# Tuning a minibinder against a CPXCG motif protein

The target is a CPXCG motif-containing cysteine-rich protein from Gammaproteobacteria.

Target sequence: MEALHEHAIDCPYCGEPMTILVDPSEPQQEYIEDCQICCQPMVVSVQQDWQGDIEVSVRSENDA

Starting minibinder, 84 residues: LPNAEVELEVDYKNHRLRVVVEVNGVEYDFVRRFIFDPKRVRRYSMISPDGKSALLVKFEKNTLRVIFADENGNVVTHDFVLPQ

Predicted starting complex, target first:
């Protein structure tokens, strides 16, 4: 599935491990994906460095 | 390129999103929870139970873009315009 990149993450609310899909054609993104388990809104940040490596982080919407 | 059809079903009452993709006579059925919120950029990841196909739904404004990919290199993209 080269058109979509799989990234393993842990939900910041419930702690469950899961895989999300990232579109590599958009190198810098921030969006909401609801957790498949607890339905809480996860904030997904995607950054692509100059070498083409995709970095994905996930945080809670209410994290201080 | 493959013959492909994409069907979208949004159940706002039950917060469900269903996408059916047919590629070369093979049908893939994806279902998950969906919260309609036109003010936020949202994405929804769905991976088939066998891990061999994947579907990403991109929601922005009133447009929903479906991107399907399978293990054979088939890629299907389809846009839907939602009301509002």
């Amino acid at each position: 599935m080269e058109a979509l990149h799989e990234h393993a993450i842990d939900c910041p609310y419930c702690g469950e491990p899961m895989t999300i899909l990232v579109d590599p054609s958009e190198p810098q993104q921030e969006y909401i994906e609801d957790c498949q388990i607890c339905c809480q809104p996860m904030v997904v940040s995607v950054q692509q460095d100059w070498q083409g490596d995709i970095e994905v982080s996930v945080r809670s919407e209410n994290d201080a | 390129l493959p013959n492909a059809e994409v069907e979208l079903e949004v159940d706002y009452k039950n917060h469900r999103l269903r996408v059916v993709v047919e590629v070369n006579g093979v049908e893939y059925d994806f279902v998950r929870r969906f919260i309609f919120d036109p003010k936020r950029v949202r994405r929804y990841s769905m991976i088939s139970p066998d891990g061999k196909s994947a579907l990403l739904v991109k929601f922005e404004k009133n447009t929903l873009r479906v991107i399907f990919a399978d293990e054979n290199g088939n890629v299907v993209t389809h846009d839907f315009v939602l009301p509002q």

The target's site combines a strand running through Tyr31, Ile32, Glu33 and Asp34, a hydrophobic patch around Leu4 and Leu21, and the acidic loop residues Asp23 and Glu26. All structures and binding changes here are computed, not measured in a laboratory.

Each variant makes a replacement in the parent sequence, the best binder so far. The parent changes only where a replacement is said to carry forward.

## 1. A69Y

Could you say whether A69Y is a favourable change for binding?

Result: No, it is predicted to be unfavourable. On the binder's strand 6, Ala69 rests against target Met1, whereas tyrosine meets target Leu4. Binder Tyr44 gains contact with target Asp34, but binder Arg32 loses its salt bridge to target Glu33, and binder Ala54 leaves target Leu21. The larger ring may shift how the binder sits.

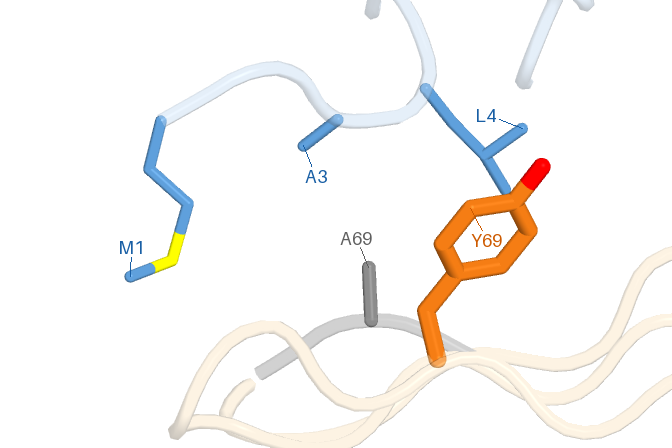
A69Y near target Met1, Ala3 and Leu4, with the old side chain gray, the new one orange and target residues blue. Only one of the repeated predictions is pictured each time, with dashes for its possible hydrogen bonds; the text counts only contacts that most of the models share.

## 2. I47Y

Is the I47Y variant worth synthesizing for tighter binding?

Result: Probably not; predicted binding looks unchanged. On binder strand 4, tyrosine keeps isoleucine's contacts with target Thr19 and Leu21 and also reaches Glu6. Extra contact need not bring a benefit.

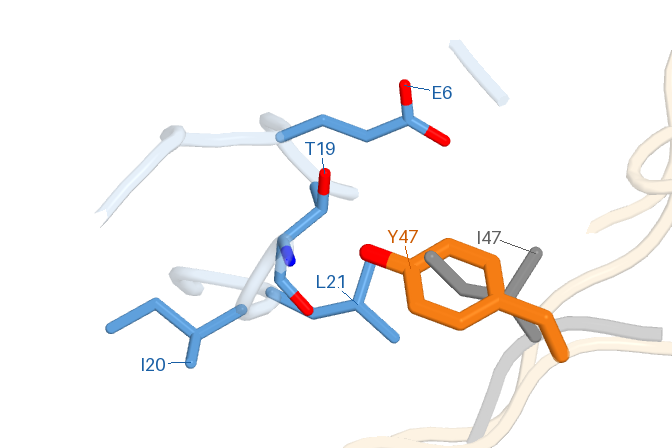
I47Y with target Glu6, Thr19, Ile20 and Leu21.

## 3. R65K

After R65K, does the binder bind more or less avidly?

Result: Apparently neither; modelled binding is about the same. This strand 6 replacement keeps the positive charge, and neither side chain steadily touches the target. Elsewhere, binder Leu56 gains contact with target Asp23.

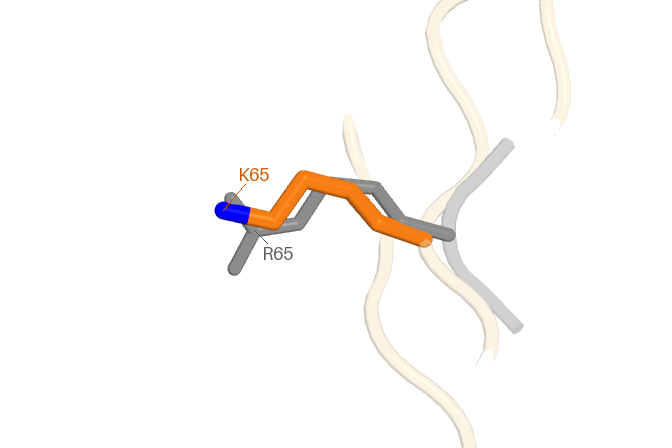
R65K, with no target residue close enough to draw.

## 4. F36Y

Is F36Y favourable or unfavourable for binding?

Result: Favourable in the prediction, and F36Y carries forward. Neither ring at this loop position makes lasting contact with the target. Binder Tyr44 now packs against and hydrogen-bonds to target Asp34, which suggests an indirect effect, though these contacts need not be the cause of the gain.

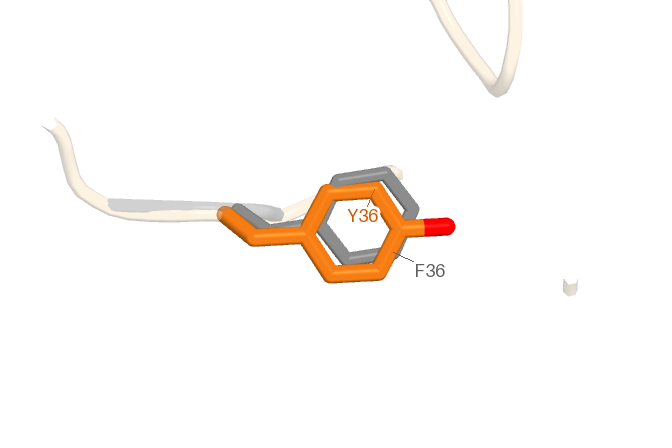
F36Y, with no target residue near enough to show.

## 5. S45Y

Would S45Y be a favourable change for binding?

Result: No, it is predicted to be strongly unfavourable. Ser45, on binder strand 4, nestles against target Ile20 and Leu21 and hydrogen-bonds to the Leu21 backbone and to Glu33. The tyrosine variant cannot be placed reliably on the target, so its contacts are unknown. A bulky ring probably does not fit this close polar arrangement.

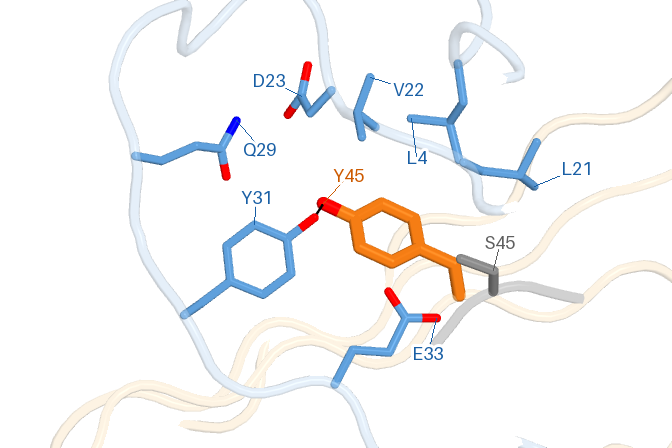
S45Y among target residues including Leu21, Tyr31 and Glu33.

## 6. L1G

If the goal is tighter binding, is L1G worth making?

Result: Yes, likely; predicted binding improves greatly, and L1G carries forward. Neither leucine nor glycine at the binder's N-terminus steadily engages the target, so the contacts do not explain the gain.

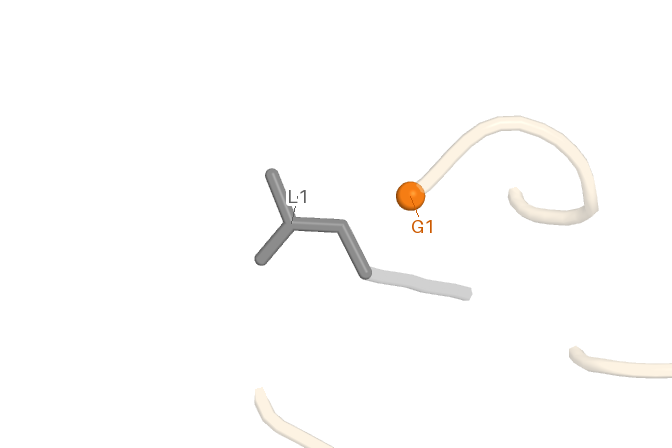
L1G, with no target residue within drawing range.

## 7. V75A

Does V75A make binding more or less avid?

Result: Neither, according to the prediction. Val75, on binder strand 7, lies against target Ala3, which the smaller alanine only grazes. That contact appears to contribute little.

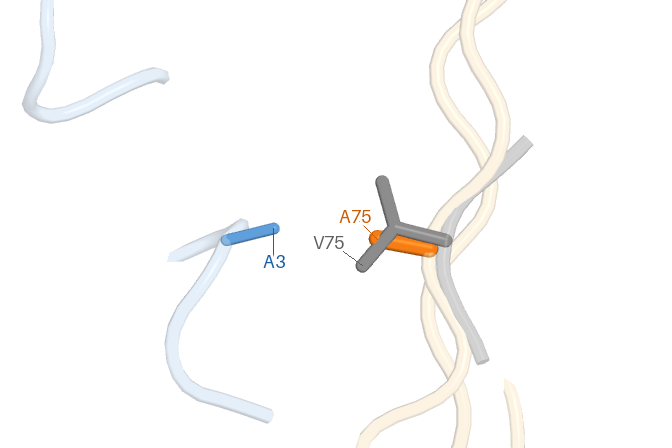
V75A beside target Ala3.

## 8. R43D

Does R43D favour or disfavour binding?

Result: It strongly disfavours predicted binding. Arg43, on binder strand 4, forms a salt bridge with target Glu26 and a hydrogen bond with Gln29. Aspartate loses both, although it still meets target Tyr31, pairs with the Ile32 backbone and adds a backbone bond to Asp34. Binder Arg32 trades its salt bridge with target Glu33 for a bond to the Cys35 backbone, and binder Val41 parts from target Tyr31. A short, negative side chain probably suits this acidic surface poorly.

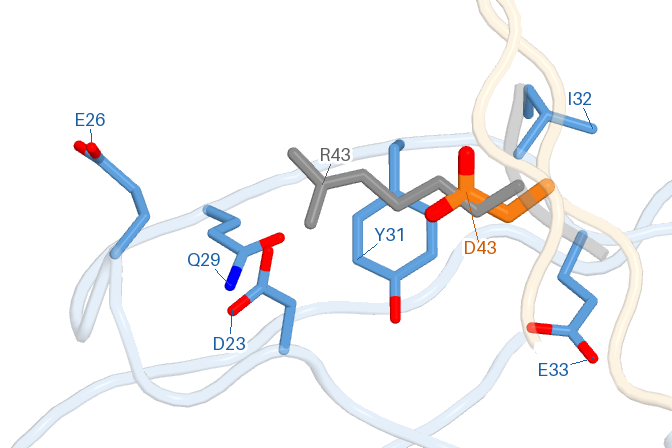
R43D with target residues including Glu26, Gln29, Tyr31 and Ile32.

## 9. I35V

Could I35V count as a favourable change?

Result: It is predicted to be neutral. Both isoleucine and valine in this binder loop merely brush target Asp34, so shortening the side chain gives up little.

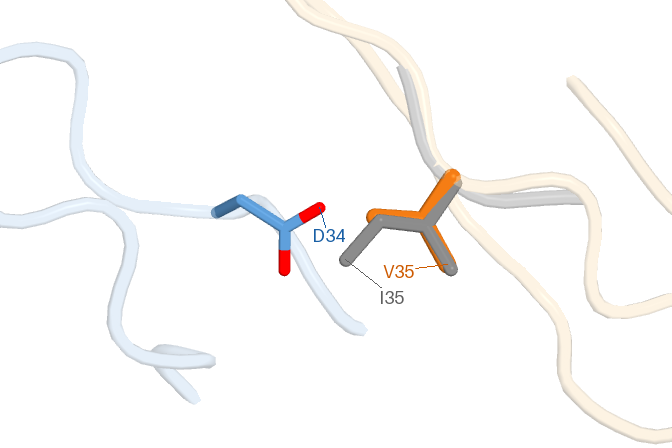
I35V beside target Asp34.

## 10. H78E

Would H78E be worth synthesizing to tighten binding?

Result: Probably not; computed binding hardly moves. Neither residue at this strand 7 position holds a target contact. Binder Leu56 gains contact with target Asp23, while binder Arg43 loses its hydrogen bond to target Gln29, hinting that this bond is dispensable.

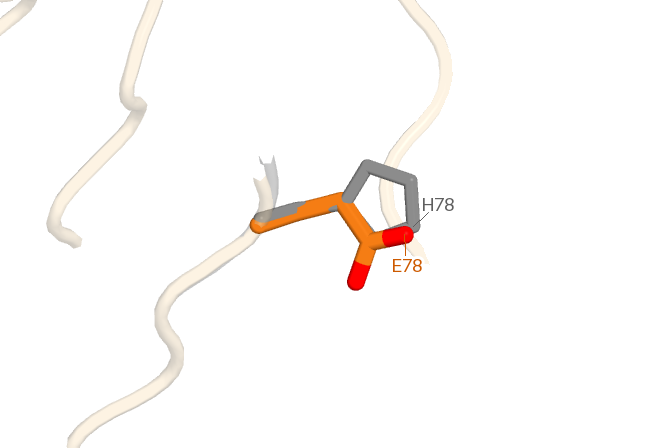
H78E, with no target residue close enough to appear.

## 11. R33P

With R33P, is the target bound more or less avidly?

Result: Much less avidly, the prediction suggests. Proline retains arginine's contact with target Cys39, though binder Lys58 stops packing against target Asp23. These contacts hardly explain so large a loss. Proline restricts the backbone and lacks an amide hydrogen, so it may distort binder strand 3.

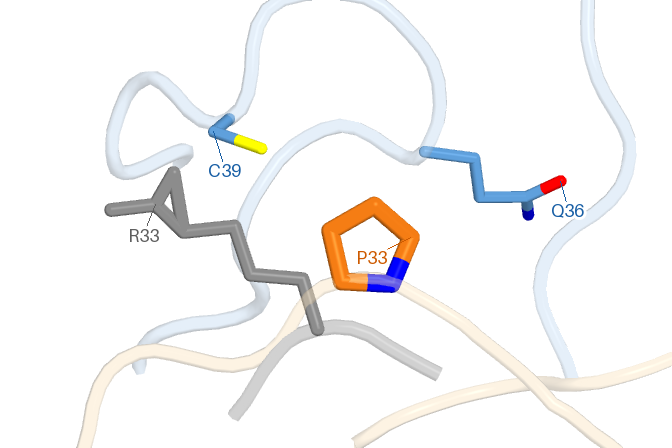
R33P with target Gln36 and Cys39.

## 12. Y44H

Is Y44H favourable or unfavourable?

Result: Neither; it is modelled as neutral. On binder strand 4, histidine gives up tyrosine's packing and hydrogen bond with target Asp34 and only skims Glu33 and Asp34. Binder Leu56 gains contact with target Asp23. The Tyr44 contacts that appeared with F36Y thus seem unnecessary.

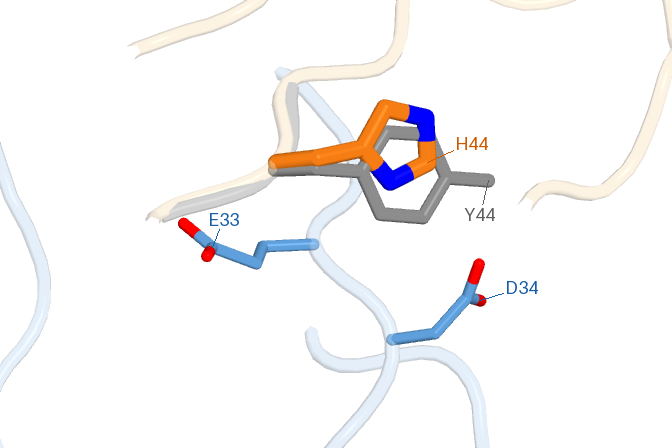
Y44H with target Glu33 and Asp34.

## 13. V41P

Would you call V41P a favourable change?

Result: No, predicted binding is far worse. Val41, in the loop before binder strand 4, sits against target Tyr31 and shares a backbone hydrogen bond with Ile32. Proline scarcely reaches either, and binder Arg32 loses its salt bridge to target Glu33. Proline probably disrupts backbone pairing between the proteins.

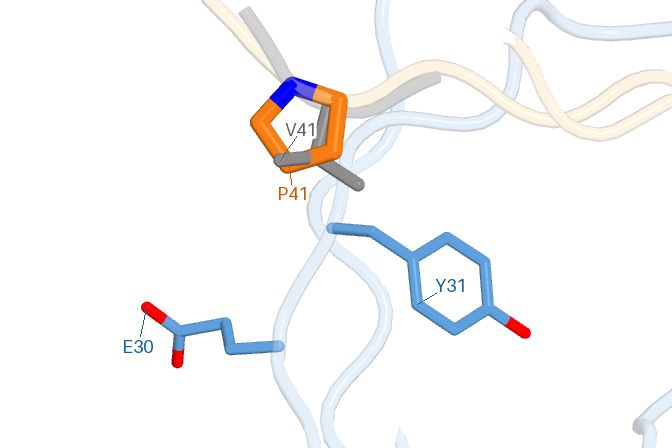
V41P with target Glu30 and Tyr31.

## 14. I67L

Is I67L worth making for a tighter complex?

Result: Probably not; expected binding is similar. On binder strand 6, leucine contacts target Leu4 as isoleucine does, so either hydrophobic shape seems to serve. Binder Leu56 loses contact with target Leu21 at no evident cost.

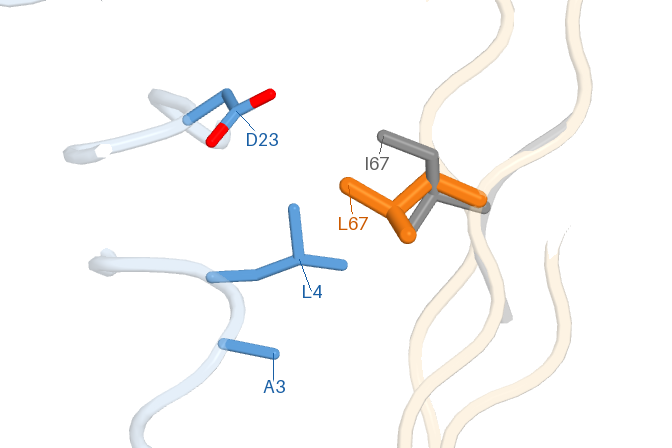
I67L with target Ala3, Leu4 and Asp23.

## 15. L56V

After L56V, does the binder hold the target more or less avidly?

Result: Far less avidly in the prediction. On binder strand 5, valine still touches target Leu4 and Leu21 as leucine does, but binder Arg32 loses its salt bridge to target Glu33. The shorter, beta-branched side chain may fill the hydrophobic patch less well and shift the interface.

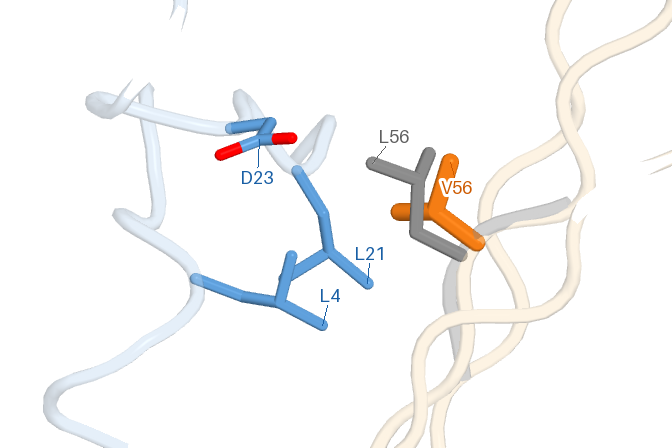
L56V with target Leu4, Leu21 and Asp23.

## 16. Y44E

Does Y44E help or hinder binding?

Result: Neither; it looks neutral in the computation. Tyrosine's bond and packing with target Asp34 give way to a negative charge near Glu33 and Asp34. Binder Arg33 gains a salt bridge to target Asp34, which may offset the repulsion.

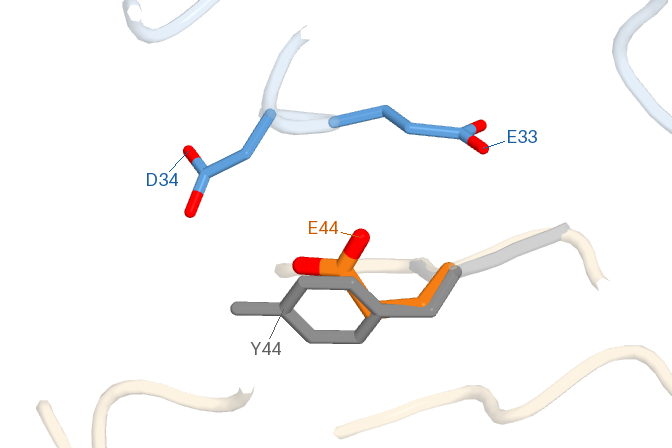
Y44E with target Glu33 and Asp34.

## 17. E71M

Is E71M a favourable change for binding?

Result: It is predicted to be neither favourable nor harmful. Glutamate and methionine in this binder loop both make only glancing contact with target Met1, probably too little for their chemistry to matter.

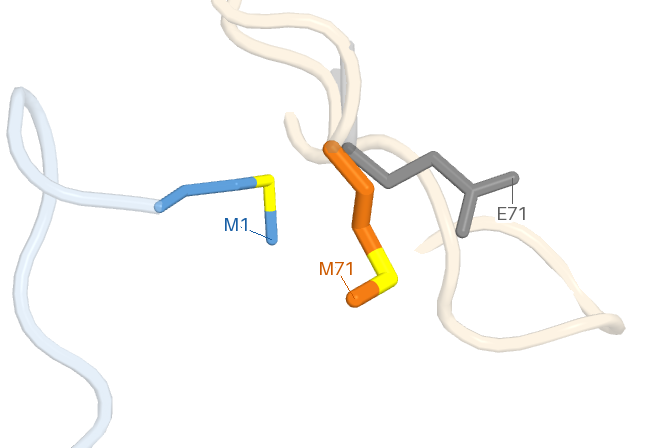
E71M beside target Met1.

## What this target wants from a binder

The best design is L1G/F36Y, predicted to bind far better than the start, with a confidently modelled interface. Neither replacement steadily contacts the target.

Final sequence: GPNAEVELEVDYKNHRLRVVVEVNGVEYDFVRRFIYDPKRVRRYSMISPDGKSALLVKFEKNTLRVIFADENGNVVTHDFVLPQ

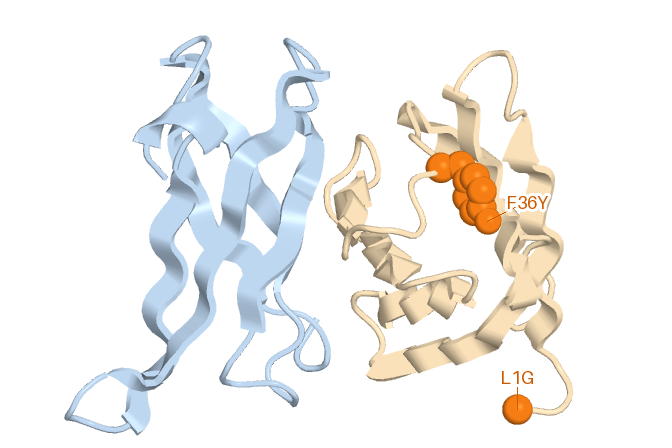
The final complex, with the target pale blue, the binder pale orange and the L1G/F36Y replacements as orange spheres.

The predictions favour a binder that pairs its backbone with target Ile32, through binder Val41 and Arg43, and offers positive charge to the acidic surface. Binder Arg32, Arg40, Arg42, Arg43 and Lys58 all form salt bridges, though of these only Arg43 is tested by replacement. Every variant seen to lose the bridge from binder Arg32 to target Glu33 fares worse, an association that does not prove cause.

On the binder, the predictions also favour small, polar serine at 45, leucine at 56 against the hydrophobic patch, and compact alanine at 69, together with Gly1 and Tyr36. Positions 44, 47, 67 and 75 tolerate the replacements tried. The changes to avoid are bulky rings at 45 or 69, negative charge at 43, shortening to valine at 56, and proline at 33 or 41.